Mutating a nanobody against the LcnC peptidase domain

The target is the peptidase C39 domain of LcnC, the lactococcin-A transport and processing ATP-binding protein of Lactococcus lactis subsp. lactis.

Target sequence: QVDEMDCGCAALSMILKSYGTEKSLASLRLLAGTTIEGTSALGIKKAAEILEFSVQALRTDASLFEMKNAPYPFIAHVIKDQKYPHYYVITGANKNSVFIADPDPTIKMTKLSKEAFLSEWTGISLFL

The binder is a 121-residue nanobody, starting from: QVQLQESGGGLVQPGGSLRLSCAASGFTFDDLNQSWVRQAPGEGREWVSTIFLDSGGTYYADSVEGRFTIARDNVKNTLYLLMDSLKSDDTAVYYCARNVVSGDLHVKRYWGQGTQVTVSS

The two are predicted to dock like this:
């Protein structure tokens, strides 16, 4: 199971695996500077850069989901349930929904309505 | 410290209109987006609308689209919600929220204290 403090590193691990890179969560925590309070977006960016990935942290809005060649997968920073900082891996979208790989193993792959996603999304996204 | 204060709520008849305001006091901040969220008695919080500051993009819950308009005055650093064609289902406490980023890519969400909107015949 992934704890809330590990969600950033778990999200990064998922994307790295999609590019053929496997690193343990323990290794990613060290690279990202993960604390008991979690992993910052800057920490995730630094960890990926140490692993020689080019990473951009950008301010985004929902026009991203209207792009023909949207840059899936990417990491979205959210405040889950209006309370908990969290990260989703966004794998796709259609007109009404956003498809998510949630680092929480009880949820894993799911979809959210765009309304639900916009309610949680801070607008910060990380692209590798 | 940043403080957010909503105003403009009140009692209105069905079909009426209200304009809510959310004024920020404190330091100038780098806002990512600003939102309205409402809560009816005995229910959970319901997202209403968000404006993204960089693009100006606006987004609405299905239940309010076409009736409500989110807007802001950048000079006054004030967020608005213009509510038309109000229904009894719109009765709730309305909160503003802001997602603010610091230079270290830390995002903090600030909440106002809420303003009551009551729509009754």
């Amino acid at each position: 199971q992934v704890d809330e403090m590990d969600c950033g590193c778990a999200a990064l691990s998922m994307i790295l695996k999609s590019y053929g890179t496997e690193k343990s969560l323990a290794s990613l925590r060290l690279l990202a500077g993960t604390t008991i309070e979690g992993t910052s977006a800057l920490g995730i960016k630094k960890a990926a850069e140490i692993l020689e990935f080019s990473v951009q942290a950008l301010r985004t809005d929902a026009s991203l989901f209207e792009m023909k060649n949207a840059p899936y997968p990417f990491i979205a920073h959210v405040i889950k349930d209006q309370k908990y900082p969290h990260y989703y891996v966004i794998t796709g979208a259609n007109k009404n929904s956003v498809f998510i790989a949630d680092p929480d193993p009880t949820i894993k792959m799911t979809k959210l309505s765009k309304e639900a996603f916009l309610s949680e999304w801070t607008g910060i996204s990380l692209f590798l | 410290q940043v403080q957010l204060q909503e105003s403009g709520g009140g009692l209105v008849q069905p079909g009426g209109s209200l304009r809510l305001s959310c004024a920020a006091s404190g330091f100038t901040f780098d806002d990512l987006n600003q939102s309205w969220v409402r809560q009816a008695p005995g229910e959970g919080r319901e997202w209403v609308s968000t404006i993204f500051l960089d693009s100006g993009g606006t987004y609405y819950a299905d239940s309010v689209e076409g009736r409500f308009t989110i807007a802001r005055d950048n000079v006054k650093n004030t967020l608005y919600l213009l509510m038309d064609s109000l229904k009894s289902d719109d009765t709730a406490v309305y909160y503003c929220a802001r997602n603010v980023v610091s230079g270290d890519l830390h995002v903090k969400r600030y909440w106002g204290q809420g303003t009551q909107v009551t729509v009754s015949s």

The site includes the target's helical Glu115, Leu118 and Ser119, the Trp121–Gly123 loop, the Arg59–Ser63 stretch, and patches around Ser40 and Ile79. Numbering is sequential along each chain and follows no antibody scheme. All structures and effects on binding here are computed, not measured. Each round mutates the baseline, the best design so far.

1. Binder Asn33 goes to Lys in CDR1, and Asn99 to Asp in CDR3. Asn33 hydrogen-bonds to the backbone of target Thr122, and Asn99 rests against the same residue. The variant is a far poorer predicted binder and is dropped. It cannot be placed reliably on the target, so there are no contacts to explain the loss.

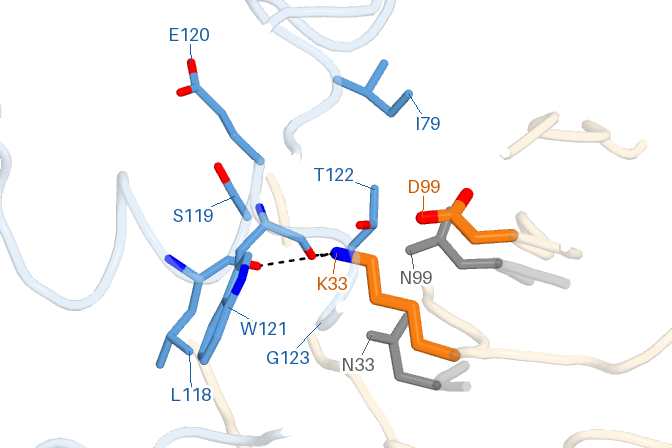
Asn33 to Lys and Asn99 to Asp near target Leu118, Trp121 and Thr122, with old side chains gray, new ones orange and target residues blue. Here and below, any dashes link polar atoms that lie close in one sampled model; the text follows the consensus of the predictions, so the two can differ.

2. Binder Asn33 goes to Lys, and Asp54 to Glu in CDR2. Asn33 bonds to the target's Thr122 backbone, while Asp54 forms a salt bridge with target Arg59. The pair is predicted to be neutral, and the baseline stays. Lys33 hydrogen-bonds to the backbones of target Leu118 and Trp121 and lies against Thr122. Glu54 touches Arg59 without the salt bridge, so gains and losses may cancel.

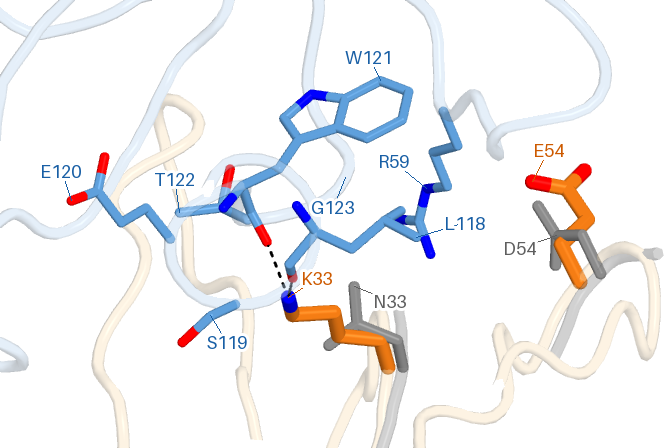
Asn33 to Lys and Asp54 to Glu, with target Arg59 and Leu118 through Gly123.

3. Binder Asn33 goes to Lys, and His106 to Arg in CDR3. Asn33 has its bond to target Thr122, whereas His106 has no lasting partner. Predicted affinity is about unchanged, and neither mutation is kept. Lys33 again reaches the target backbone at Leu118 and Trp121, and Arg106 meets target Ser40. These added contacts do not explain the lack of gain.

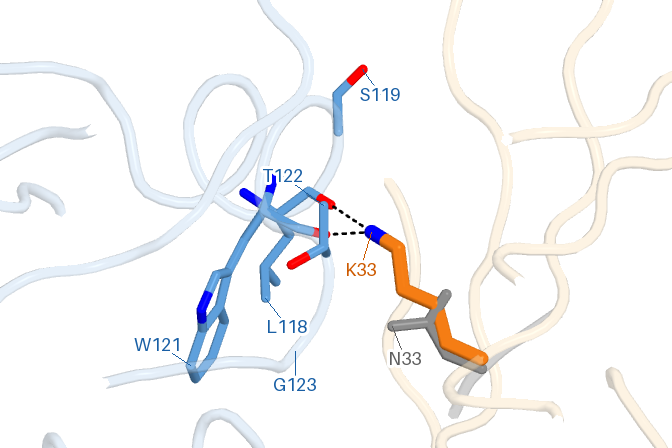
Asn33 to Lys beside target Leu118, Trp121 and Thr122.

4. Binder Asp54 goes to Glu, and His106 to Arg. Asp54 pairs with target Arg59, and His106 makes no steady contact. The combination is computed to be favorable and becomes the baseline. Glu54 lies against Arg59, Arg106 leans on target Ser40, and binder Asn33 gains a bond to the target's Trp121 backbone. The longer side chains may let the loops settle more comfortably. Each mutation gave no net gain alongside Lys33, and neither is tested alone.

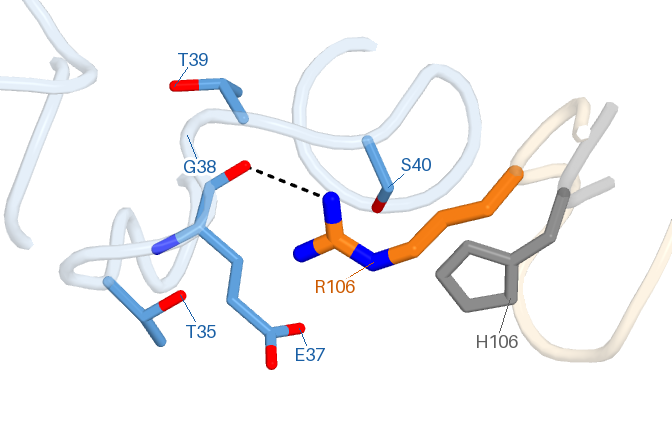
His106 to Arg beside target Thr35, Glu37 and Ser40.

5. Binder Asp30 goes to Asn in CDR1, and Arg106 to Tyr. Asp30 forms a salt bridge with target Arg59, and Arg106 contacts target Ser40. Predicted affinity is lower, so the baseline holds. Asn30 only grazes Arg59, while Tyr106 covers target Thr39 and Ser40. Losing the charge pair is a plausible cause, though the tyrosine may contribute.

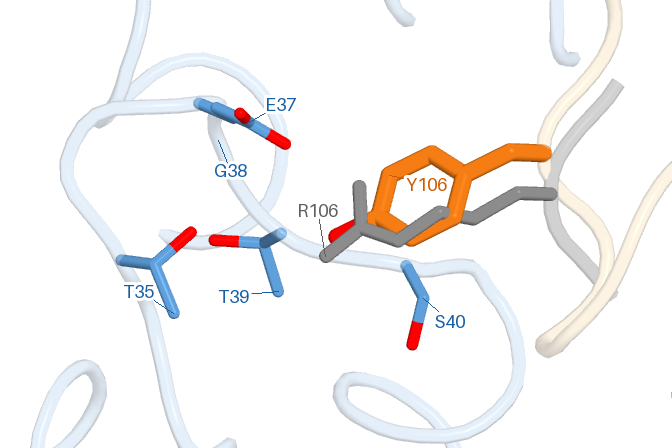
Arg106 to Tyr beside target Glu37, Thr39 and Ser40.

6. In the binder's CDR3, Ser102 goes to Asp and Gly103 to Glu. Neither original residue touches the target consistently. The variant is a slightly better predicted binder, and both mutations are carried forward. Asp102 still has no steady partner, and Glu103 just brushes target Leu42. The contacts do not account for the gain, which might reflect altered loop shape or charge.

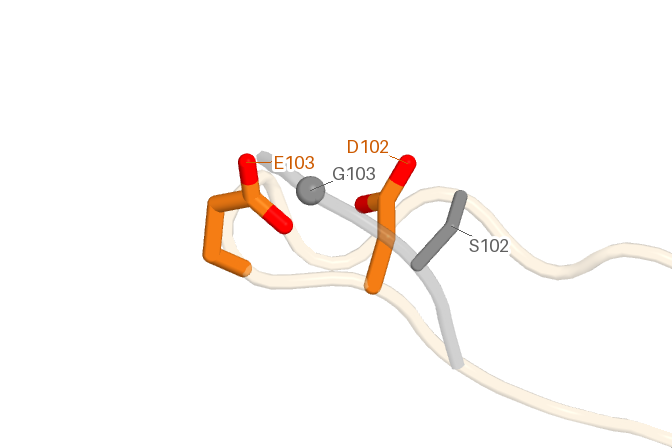
Ser102 to Asp and Gly103 to Glu, with no target residue near enough to draw.

7. Binder Phe52 goes to Tyr in CDR2, and Leu105 to Val in CDR3. Phe52 sits against target Asp61 and Gly123, and Leu105 against target Ala41 and Leu42. The pair is strongly disfavored by the calculation and is discarded. Tyr52 retains only Asp61, and Val105 trades Leu42 for target Ile124. Binder Asn33, Trp47 and Glu54 also lose contacts. An added hydroxyl, a shorter aliphatic side chain, or both may unsettle the wider fit.

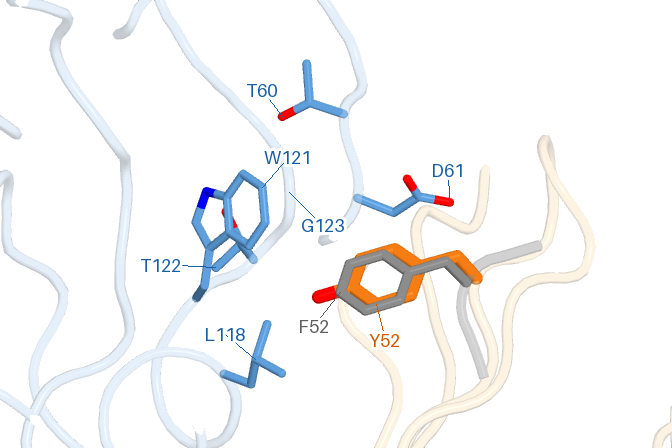
Phe52 to Tyr among target Asp61, Leu118, Trp121 and Gly123.

8. Binder Asn99 goes to Thr, and Arg106 to Thr. Asn99 lightly touches target Ile79 and Thr122, and Arg106 rests on target Ser40. Predicted affinity is much lower, and the baseline is unchanged. Thr99 sits against Thr122, but Thr106 loses Ser40, perhaps for lack of reach. Binder framework residues Arg45 and Ala61 gain contacts as CDR1 and CDR2 lose some, suggesting that the nanobody shifts.

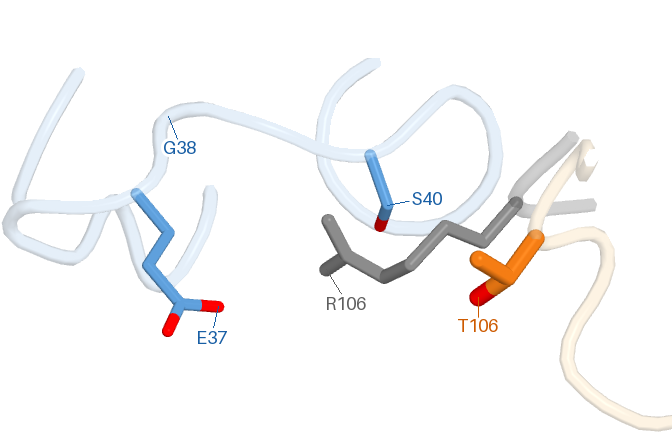
Arg106 to Thr near target Glu37, Gly38 and Ser40.

9. Binder Glu54 goes to Asp and Arg106 to His, reversing round 4. Glu54 contacts target Arg59, and Arg106 target Ser40. The reversal is computed to be unfavorable and is not kept. Asp54 recovers its salt bridge and His106 touches Ser40, but hydrogen bonds from binder Tyr59 to target Asp61 and from binder Asp62 to target Glu115 disappear. One restored charge pair apparently does not offset the losses elsewhere.

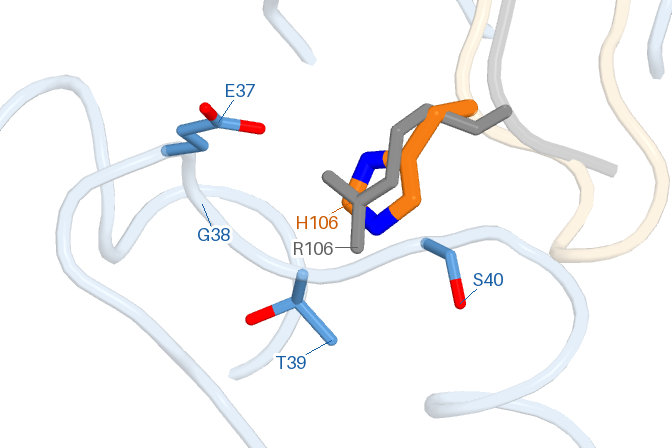
Arg106 to His beside target Glu37 through Ser40.

10. Binder Asn33 goes to Ser, and Arg106 to Gly. Asn33 bonds to the backbones of target Trp121 and Thr122, and Arg106 lies on target Ser40. The variant is probably a poorer predicted binder, and the baseline stays. Ser33 keeps only the Thr122 bond, and Gly106 scarcely reaches Ser40. Either truncation could be responsible.

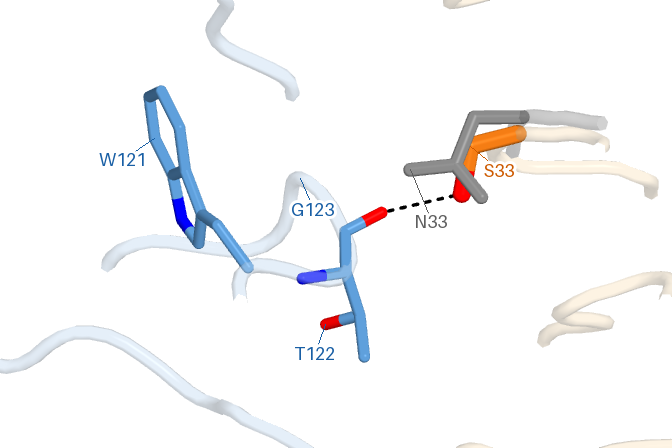
Asn33 to Ser beside target Trp121, Thr122 and Gly123.

11. Binder Asn33 goes to Lys and Asn99 to Asp, as in round 1. Asn33 bonds to the target backbone at Trp121 and Thr122, while Asn99 skims target Ile79 and Thr122. This time the pair is predicted to be beneficial and joins the baseline. Lys33 bonds to the backbones of target Leu118 and Trp121, whose carbonyl oxygens suit an ammonium group. Binder Tyr59 and Arg109 gain bonds to the backbones of target Ser63 and Ser119, respectively. Asp99 hardly touches the target but may balance the lysine's charge. Only Glu54, Asp102, Glu103 and Arg106 distinguish this binder from that of round 1, so the pair's effect depends on its background.

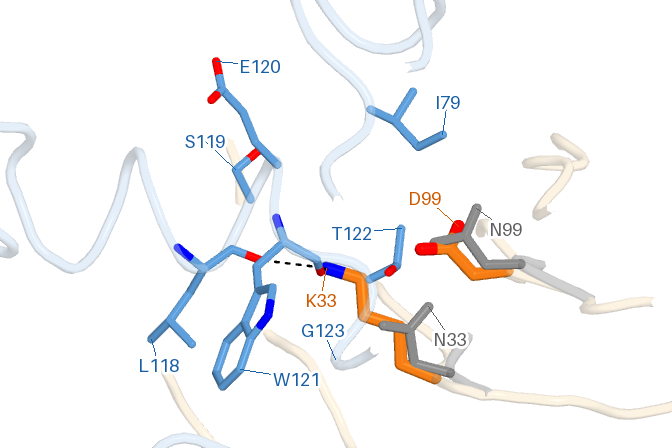
Asn33 to Lys and Asn99 to Asp, with target Ile79 and Leu118 through Gly123.

12. Binder Lys33 goes to Tyr, and Lys108 to His in CDR3. Lys33 bonds to target Leu118 and Trp121, while Lys108 has no regular partner. The pair is predicted to be strongly deleterious and is dropped. No dependable binding geometry emerges. A bulky neutral ring may be unable to replace the ammonium group of Lys33, though His108 could also matter.

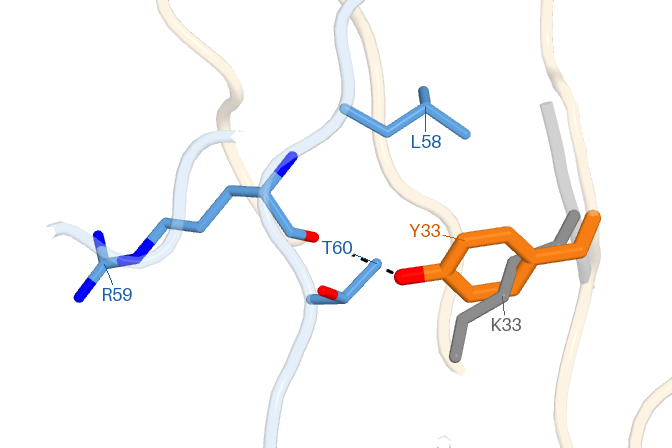
Lys33 to Tyr, with the old binder laid onto the new pose, near target Leu58, Arg59 and Thr60.

13. Binder Ser55 goes to Asn in CDR2, and Val107 to Gln in CDR3. Ser55 hydrogen-bonds to target Asp61, and Val107 nestles against target His77 and Thr122. Predicted affinity is far lower, and the baseline holds. The placement is too uncertain to assign contacts, but either larger side chain might crowd a close fit.

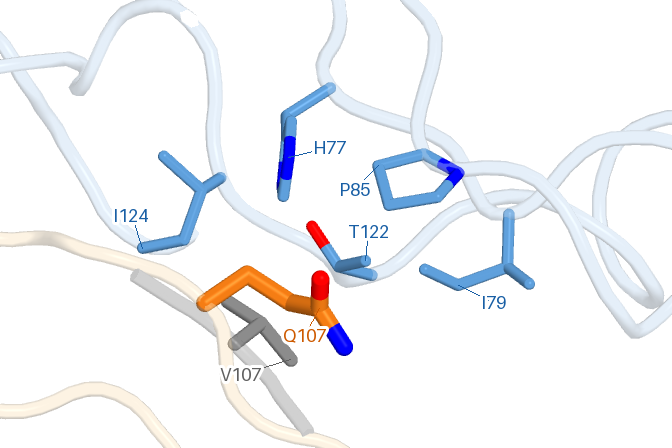
Val107 to Gln among target His77, Ile79, Thr122 and Ile124.

14. Binder Leu32 goes to Trp in CDR1, and Ser55 to Lys. Leu32 lies against target Arg59 and Ile124, and Ser55 bonds to target Asp61. The calculation heavily disfavors the pair, which is discarded. With no trustworthy pose, crowding is only a guess, although both rounds that enlarge Ser55 fare badly.

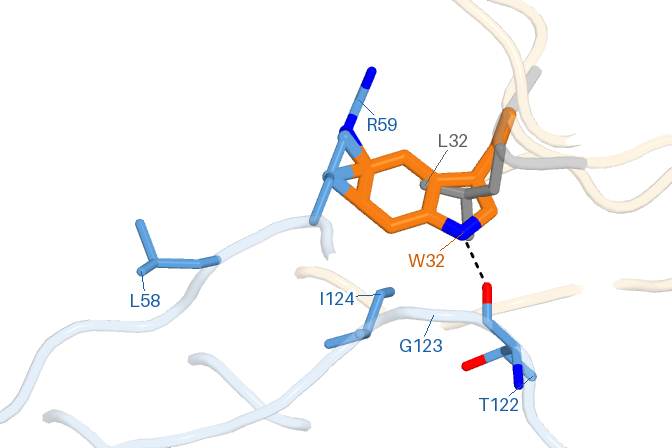
Leu32 to Trp near target Arg59, Thr122 and Ile124.

The best design is that of round 11, a far better predicted binder than the start, with a moderately confident modelled interface. It carries Asn33 to Lys, Asp54 to Glu, Asn99 to Asp, Ser102 to Asp, Gly103 to Glu and His106 to Arg.

Final sequence: QVQLQESGGGLVQPGGSLRLSCAASGFTFDDLKQSWVRQAPGEGREWVSTIFLESGGTYYADSVEGRFTIARDNVKNTLYLLMDSLKSDDTAVYYCARDVVDEDLRVKRYWGQGTQVTVSS

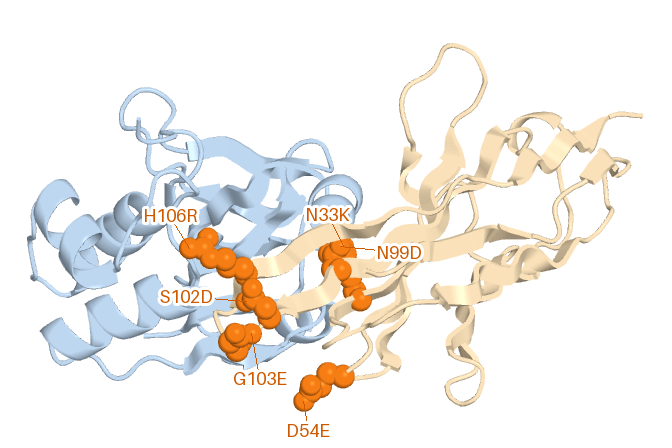
The whole final complex, with the target pale blue, the binder pale orange and side chains that differ from the start as orange spheres.

The predictions favor a binder that donates hydrogen bonds to the target backbone at Leu118 and Trp121. Lys33 does this, though it brings a gain only together with Asp99 and the earlier retained mutations. Around target Arg59, they favor acidic Asp30, aliphatic Leu32 and Glu54 on the binder, and at target Asp61, Phe52 and a small hydroxyl at position 55. In CDR3 they favor hydrophobic Leu105 and Val107, a long Arg106 against target Ser40 and, slightly, acids at 102 and 103. Binder Trp47, Tyr59, Arg109 and Trp111 also carry the interface but are never varied.

The predictions argue against variants that add bulk at binder positions 32, 52, 55 or 107, put a ring at 33, neutralize Asp30, shorten Leu105 or replace Arg106. Every mutation comes paired with another, so these cautions apply most firmly to the combinations tried.